Mutating a nanobody against a DinB family protein

The target is a DinB family protein from Bacillota, or possibly one domain of it: MNILMQRVIQALSLTNDFYETIEEHCLRFAIPDVPSNTIGEQAYCIIGARESYLKALKAGQWNGFECSLTDSHNKILLINKLKETHTNIEKYLQEVSIDNVNNNLLIDLLEHEVQHHGQLIRYAYANKIGFPKSWNARYTV

The starting nanobody, numbered sequentially along its chain: EVQLVESGGGLVQAGGSLRLSCVASGITLGDYSTAWYRQPPGNERDWVATIYDSNPRYADSVKGRFTVSRDNAKNTLYLQMNSLEPEDTATYYCWDSRAFIWGQGTLVTVSS

Modelled complex:
Amino acid sequence: MNILMQRVIQALSLTNDFYETIEEHCLRFAIPDVPSNTIGEQAYCIIGARESYLKALKAGQWNGFECSLTDSHNKILLINKLKETHTNIEKYLQEVSIDNVNNNLLIDLLEHEVQHHGQLIRYAYANKIGFPKSWNARYTV
Amino acid sequence: EVQLVESGGGLVQAGGSLRLSCVASGITLGDYSTAWYRQPPGNERDWVATIYDSNPRYADSVKGRFTVSRDNAKNTLYLQMNSLEPEDTATYYCWDSRAFIWGQGTLVTVSS
Repeated sequence: MNILMQRVIQALSLTNDFYETIEEHCLRFAIPDVPSNTIGEQAYCIIGARESYLKALKAGQWNGFECSLTDSHNKILLINKLKETHTNIEKYLQEVSIDNVNNNLLIDLLEHEVQHHGQLIRYAYANKIGFPKSWNARYTV
Repeated sequence: EVQLVESGGGLVQAGGSLRLSCVASGITLGDYSTAWYRQPPGNERDWVATIYDSNPRYADSVKGRFTVSRDNAKNTLYLQMNSLEPEDTATYYCWDSRAFIWGQGTLVTVSS
């Protein structure tokens, strides 16, 4: 497993840690006074991108966005999908030949996940939500 | 600081058993995807086993012979290796996905 694959898995793990740490009612929080969705809807985009990029990696081409999360404000459903998608991507990366992986799609997945980390930092500050230790170490928050 | 320390490697005859340990400090393994990898002499690191959310997964080459487990009270990851073969000879590493770190490794040598 190369450095790009390891960084993808790290980003997925950081996302899962964030959502496992926050309370369910926080999933409905948005950023006041600007166009924003909710913290839960951020996870809908994350989960859908994880599912859609994994499908694209296996197929060799992008096939559109779809998401299997049915309720963005239900913590149990959201956490189960984050764990499921994390497991499925990690399994793929552990089993794929380095020479056969599409690095552009891997970079796209990594960039999408990390830009949501940047957004979630703003949601957390706006709503006075604390960060897990792993985020403090990674992002100096 | 975050550390992973492997132990339990050594010389063993084919068909024998070893139990590897990885003790973590500075992080809690129970909350993370943690894995065993191995590096055969002169080769790249290969995935061996992962445990995440209490669910173990194994590489095809070790299924049925190796068992990964985690003791959250001791913050320790284990690899029970049975029916060892010469092809299992490698330095075995513990890895944590959130902290993005490796241990120092423990050498396992399986003689024929």

All structures and outcomes here are computed, not measured, with each effect judged by comparing predicted interfaces.

The first variant is S97P, in the nanobody's CDR3, where the serine hydrogen bonds to S13 on a target helix. It is predicted to bind better than the starting design. Proline gives up the hydrogen bond and rests against target I9, Q10 and S13, while the binder's W95 picks up target Q6 and Q10. The ring probably suits this partly nonpolar patch better than a hydroxyl does, and it may also stiffen the loop. S97P is carried forward as the running best.

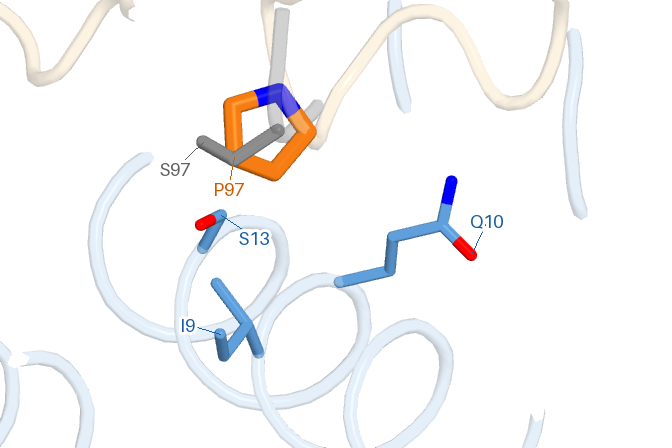
S97P beside target I9, Q10 and S13, with the old side chain gray, the new one orange and the target's residues blue. Each close-up shows one of several predicted models, with close polar atoms joined by dashes; only those that persist from model to model count as bonds in the text.

R57Y changes a CDR2 arginine that forms a salt bridge with target E90, lies along K91 and hydrogen bonds to Q94. The calculation disfavors it relative to the running best. Tyrosine leans on target T87 and K91 but replaces neither polar interaction, and several CDR3 contacts shift as well. An aromatic ring seems to be poor compensation for a positive group that can engage both an acid and an amide.

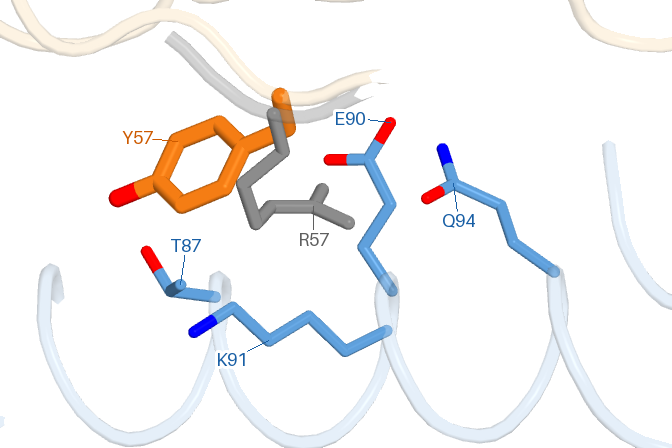
R57Y with target T87, E90, K91 and Q94.

Back in CDR3, F100L replaces a phenylalanine that touches target Q10, L14 and R138 in the running best. This variant is more likely to bind, by the model. Leucine settles against target Q6, R7 and Q10, and the binder's R98 gains a contact with L14 and a backbone hydrogen bond to Q10, though W95 and P97 both lose touch with Q10. The smaller side chain plausibly lets the loop seat more comfortably on the helix. F100L joins S97P in the running best.

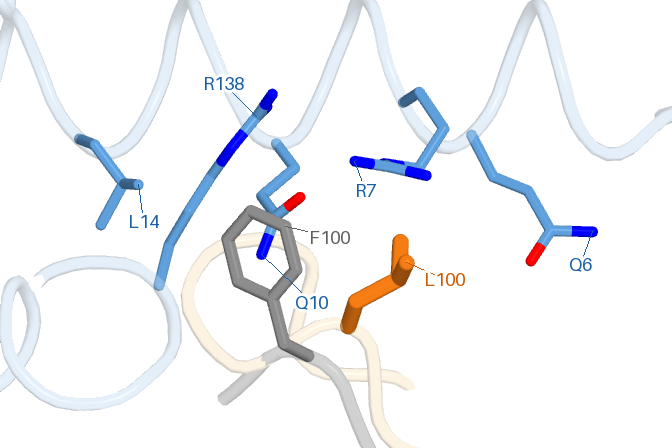
F100L among target Q6, R7, Q10, L14 and R138.

R98E reverses a charge in the same loop. Besides its backbone bond to target Q10, the arginine lies across S13, L14, D17 and S134 and forms a salt bridge with D17. Predicted binding is essentially unchanged, and the arginine stays. Glutamate keeps the backbone bond and the contacts with S13, L14 and S134, while bringing its negative charge close to D17. Since trading attraction for repulsion makes so little difference, the salt bridge is probably worth less than it looks.

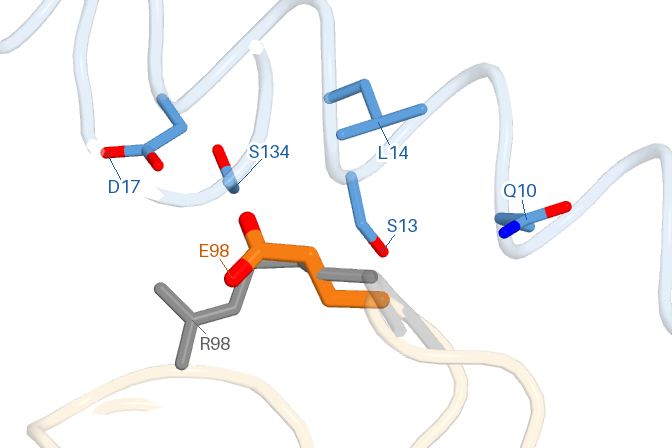
R98E with target Q10, S13, L14, D17 and S134.

In CDR2, T50 hydrogen bonds to target Q94, and T50V swaps its hydroxyl for a methyl. The mutation is computed to be strongly unfavorable. The model cannot place this nanobody on the target with any certainty, so there are no new contacts to interpret. Valine has almost the same shape as threonine, which suggests that polarity is what counts here, next to target E90 and Q94.

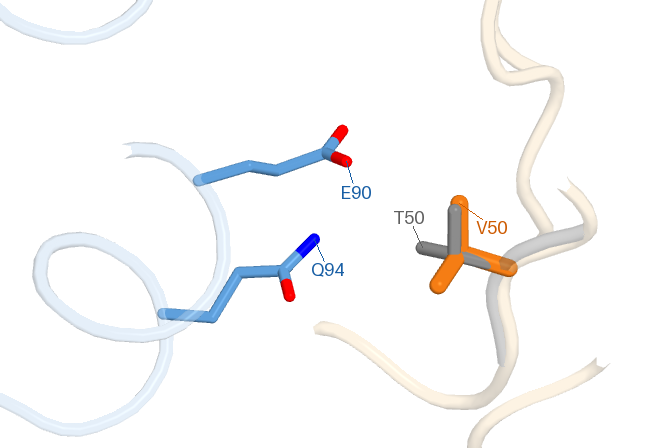
T50V laid onto the earlier design's pose, near target E90 and Q94.

Y32I alters a CDR1 tyrosine that hydrogen bonds to target D17 and rests on both D17 and E20. The calculation finds little to choose between this variant and the running best, which is retained. Isoleucine only grazes D17, and the binder's R98 loses its close packing there too. The tyrosine's contacts with this acidic patch appear to be dispensable.

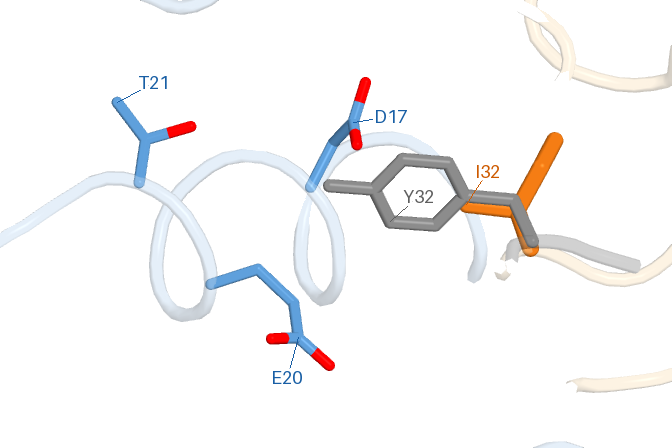
Y32I near target D17, E20 and T21.

Y52F removes the hydroxyl from a CDR2 tyrosine that hydrogen bonds to target N16 while its ring lies against K83 and H86. The variant is predicted to bind worse. The phenylalanine ring still meets K83 and H86 and adds T87, but the bond to N16 is gone, and the binder's R98 slips off target L14. With the ring contacts preserved, the missing hydrogen bond is the likeliest cause.

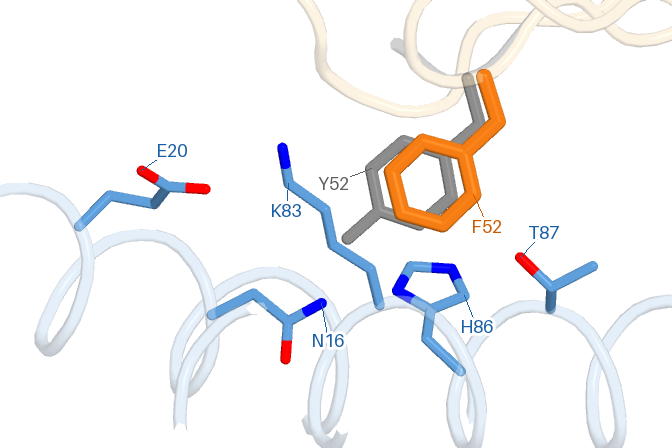
Y52F with target N16, E20, K83, H86 and T87.

R57L returns to the arginine that engages target E90, K91 and Q94, this time with an aliphatic side chain. By the model, it is much less likely to bind. Leucine makes only glancing contact with target T87 and K91. Like tyrosine, it loses the salt bridge and the hydrogen bond, and it also offers less packing in return, which may explain the larger penalty.

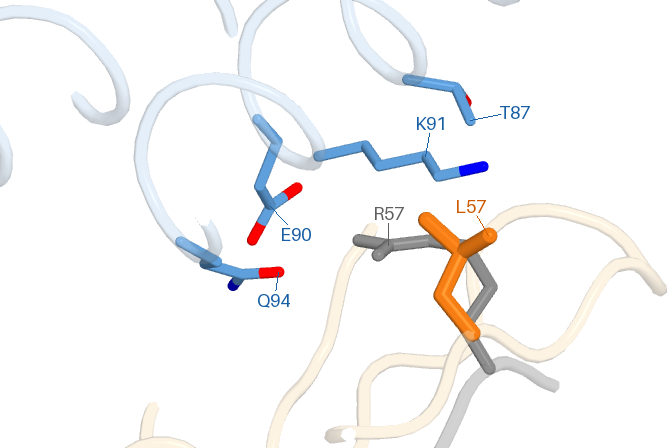
R57L with target T87, E90, K91 and Q94.

At the base of CDR3, W95 covers target M1, Q6 and I9, and W95P puts a proline in its place. The calculation heavily disfavors the change and yields no dependable arrangement of the complex. Losing the broad indole presumably leaves a gap against the start of the target chain. Proline could also disturb the strand leading into the loop, and this variant cannot separate the two effects.

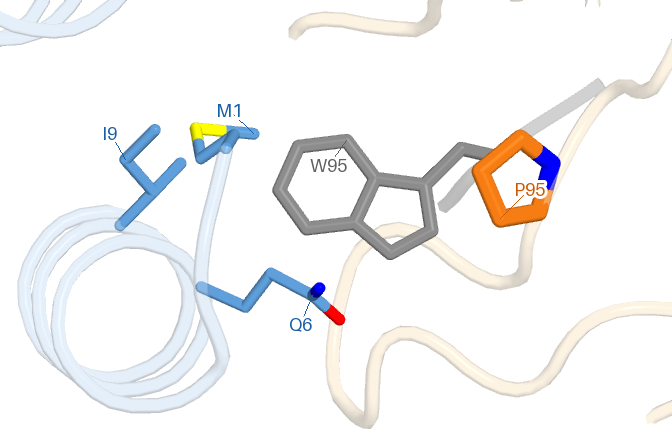
W95P overlaid on the earlier design's pose, with target M1, Q6 and I9.

S33R lengthens a CDR1 serine that hydrogen bonds to target E90. Predicted binding is far worse, and the model settles on no reliable way of docking the nanobody. An arginine near a glutamate looks attractive on paper, but it needs much more room than serine does. Crowding is a plausible explanation, though there is no trustworthy structure to confirm it.

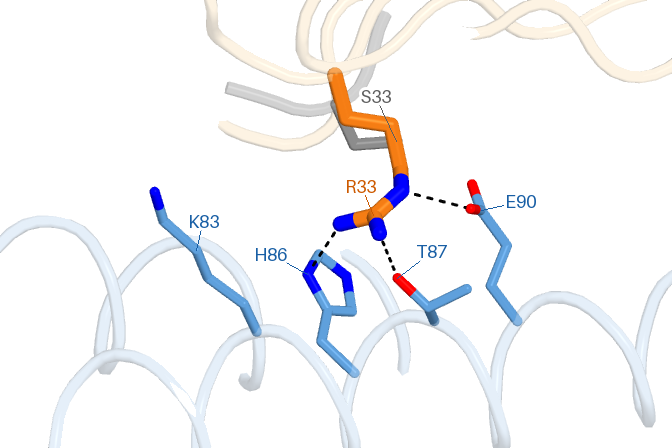
S33R near target K83, H86, T87 and E90.

Also in CDR1, I27L changes an isoleucine that just brushes target S134. The computed effect is negligible, so the running best stands. Leucine has no consistent contact with the target, while elsewhere the binder's D53 gains packing against target K83 and R98 loses it against L14. Position 27 seems too peripheral for such a conservative swap to matter.

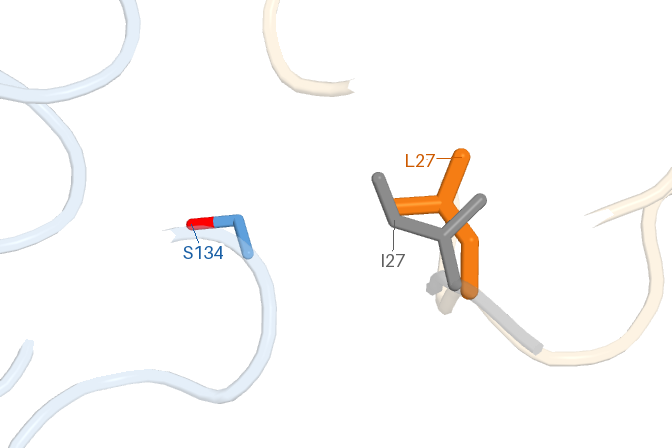
I27L near target S134.

P97E introduces an acid where the CDR3 proline sits against target I9 and S13. This mutation is computed to be very unfavorable. Glutamate keeps both contacts and even hydrogen bonds to target H86, but its carboxylate lands near target E90, and the neighboring binder residue R98 loses its packing on S13, L14 and D17. Charge repulsion and a displaced loop probably outweigh the new bond.

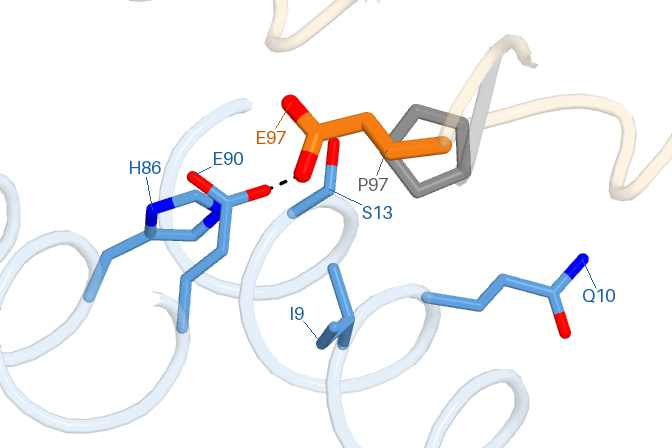
P97E with target I9, Q10, S13, H86 and E90.

T50N substitutes an amide side chain for the threonine that hydrogen bonds to target Q94. The model rates it about level with the running best, and threonine is kept. Asparagine finds a different partner, hydrogen bonding to target E90. Set beside the valine variant, this suggests that position 50 needs a polar group able to bond to this helix, and that either partner will do.

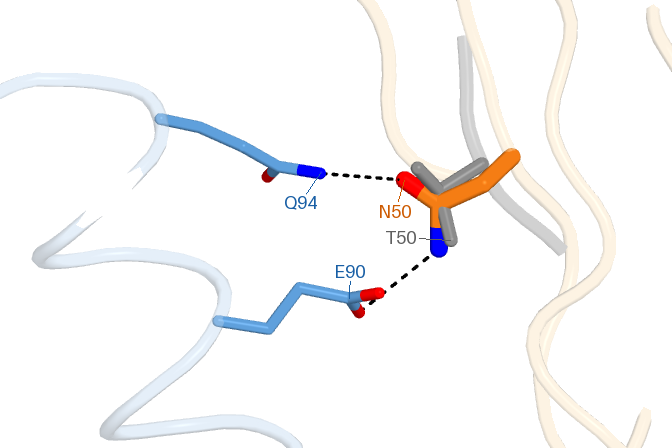
T50N with target E90 and Q94.

W95I puts a branched hydrophobic residue in place of the tryptophan that spans target M1, Q6 and I9. The variant is far less likely to bind, according to the model, which again gives no credible placement. Isoleucine suits a strand well, so proline's effect on the backbone is unlikely to be the whole story at this position. Both results point to a need for the tryptophan's large, flat surface.

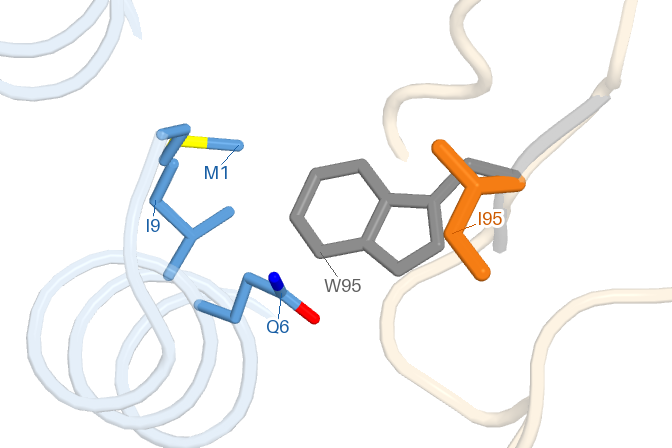
W95I placed on the earlier design's pose, with target M1, Q6 and I9.

S33M offers a flexible, uncharged replacement for the serine bonded to target E90. It is disfavored by the calculation, though less severely than arginine was. Methionine lies against target H86 and E90 without the hydrogen bond; the binder's T50 now bonds to E90, and R98 loses contact with target L14. Both substitutions are consistent with a site that prefers a small hydroxyl-bearing residue.

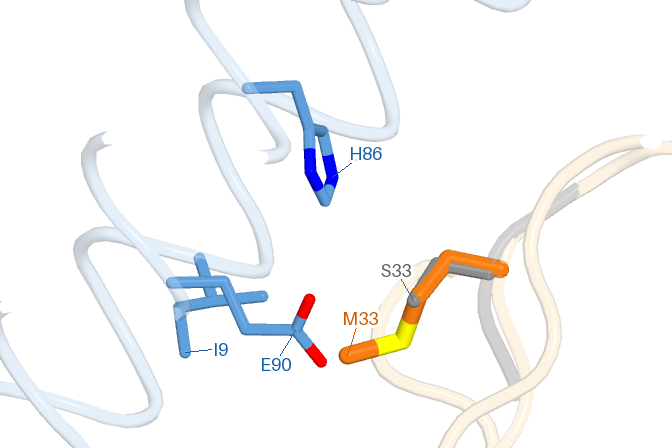
S33M with target I9, H86 and E90.

Y52V takes away both the hydroxyl that reaches target N16 and the ring that meets K83 and H86. The nanobody is predicted to bind much worse. Valine makes no lasting contact with the target, and the hydrogen bond from the binder's T50 to target Q94 disappears too. The penalty exceeds that for phenylalanine, implying that the ring and the hydroxyl each contribute.

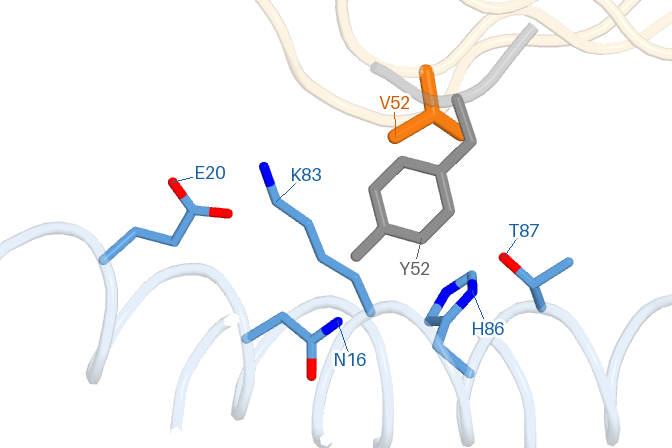
Y52V with target N16, E20, K83, H86 and T87.

R98M removes the charge from the CDR3 arginine that pairs with target D17, lies over S13, L14 and S134, and bonds to Q10 through its backbone. The calculation strongly favors this variant. Methionine keeps the backbone bond and touches the same residues, giving up only the salt bridge, so the contacts alone do not explain the gain. Because arginine and glutamate fare alike, a reasonable inference is that either charge is costly to tuck in beside target L14, where a long nonpolar chain is at home. R98M is carried forward.

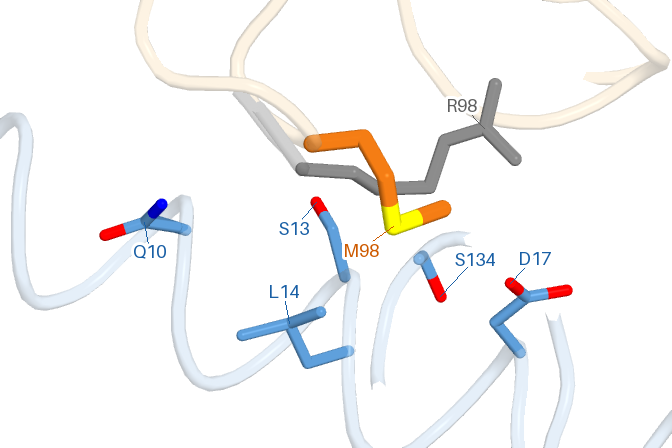
R98M with target Q10, S13, L14, D17 and S134.

The best design overall combines S97P, R98M and F100L, all in CDR3. It is predicted to bind far better than the starting nanobody, and its interface is modelled with confidence.

Its sequence is: EVQLVESGGGLVQAGGSLRLSCVASGITLGDYSTAWYRQPPGNERDWVATIYDSNPRYADSVKGRFTVSRDNAKNTLYLQMNSLEPEDTATYYCWDPMALIWGQGTLVTVSS

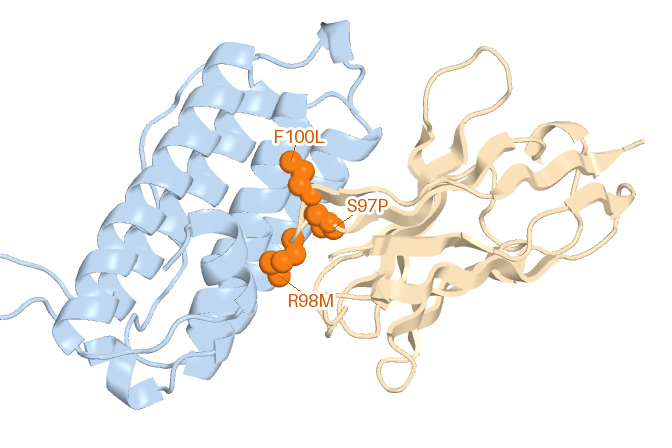
The whole final complex, with the target pale blue, the binder pale orange and the side chains that differ from the start as orange spheres.

Against this target, the predictions favor a nonpolar CDR3 laid along the helix running through target Q6 to D17. The binder does best with a large tryptophan at 95 over Q6 and I9, a compact proline at 97 against I9, an uncharged methionine at 98 across S13 and L14, and leucine rather than phenylalanine at 100, beside Q6, R7 and Q10.

Along the target helix from K83 to Q94, they favor well-placed polar groups. These are a small serine at binder position 33 for E90, a hydrogen-bonding threonine or asparagine at 50, and an arginine at 57 for E90 and Q94. Position 52 is best served by tyrosine, with its ring on target K83 and H86 and its hydroxyl reaching N16. Binder positions 27 and 32 tolerate the substitutions tried.

The calculations argue against shrinking binder residues 52 or 95, enlarging 33, stripping the polar groups from 50, 52 or 57, and placing an acid at 97 near target E90. They also give no reason to keep a charge at 98 for the sake of target D17.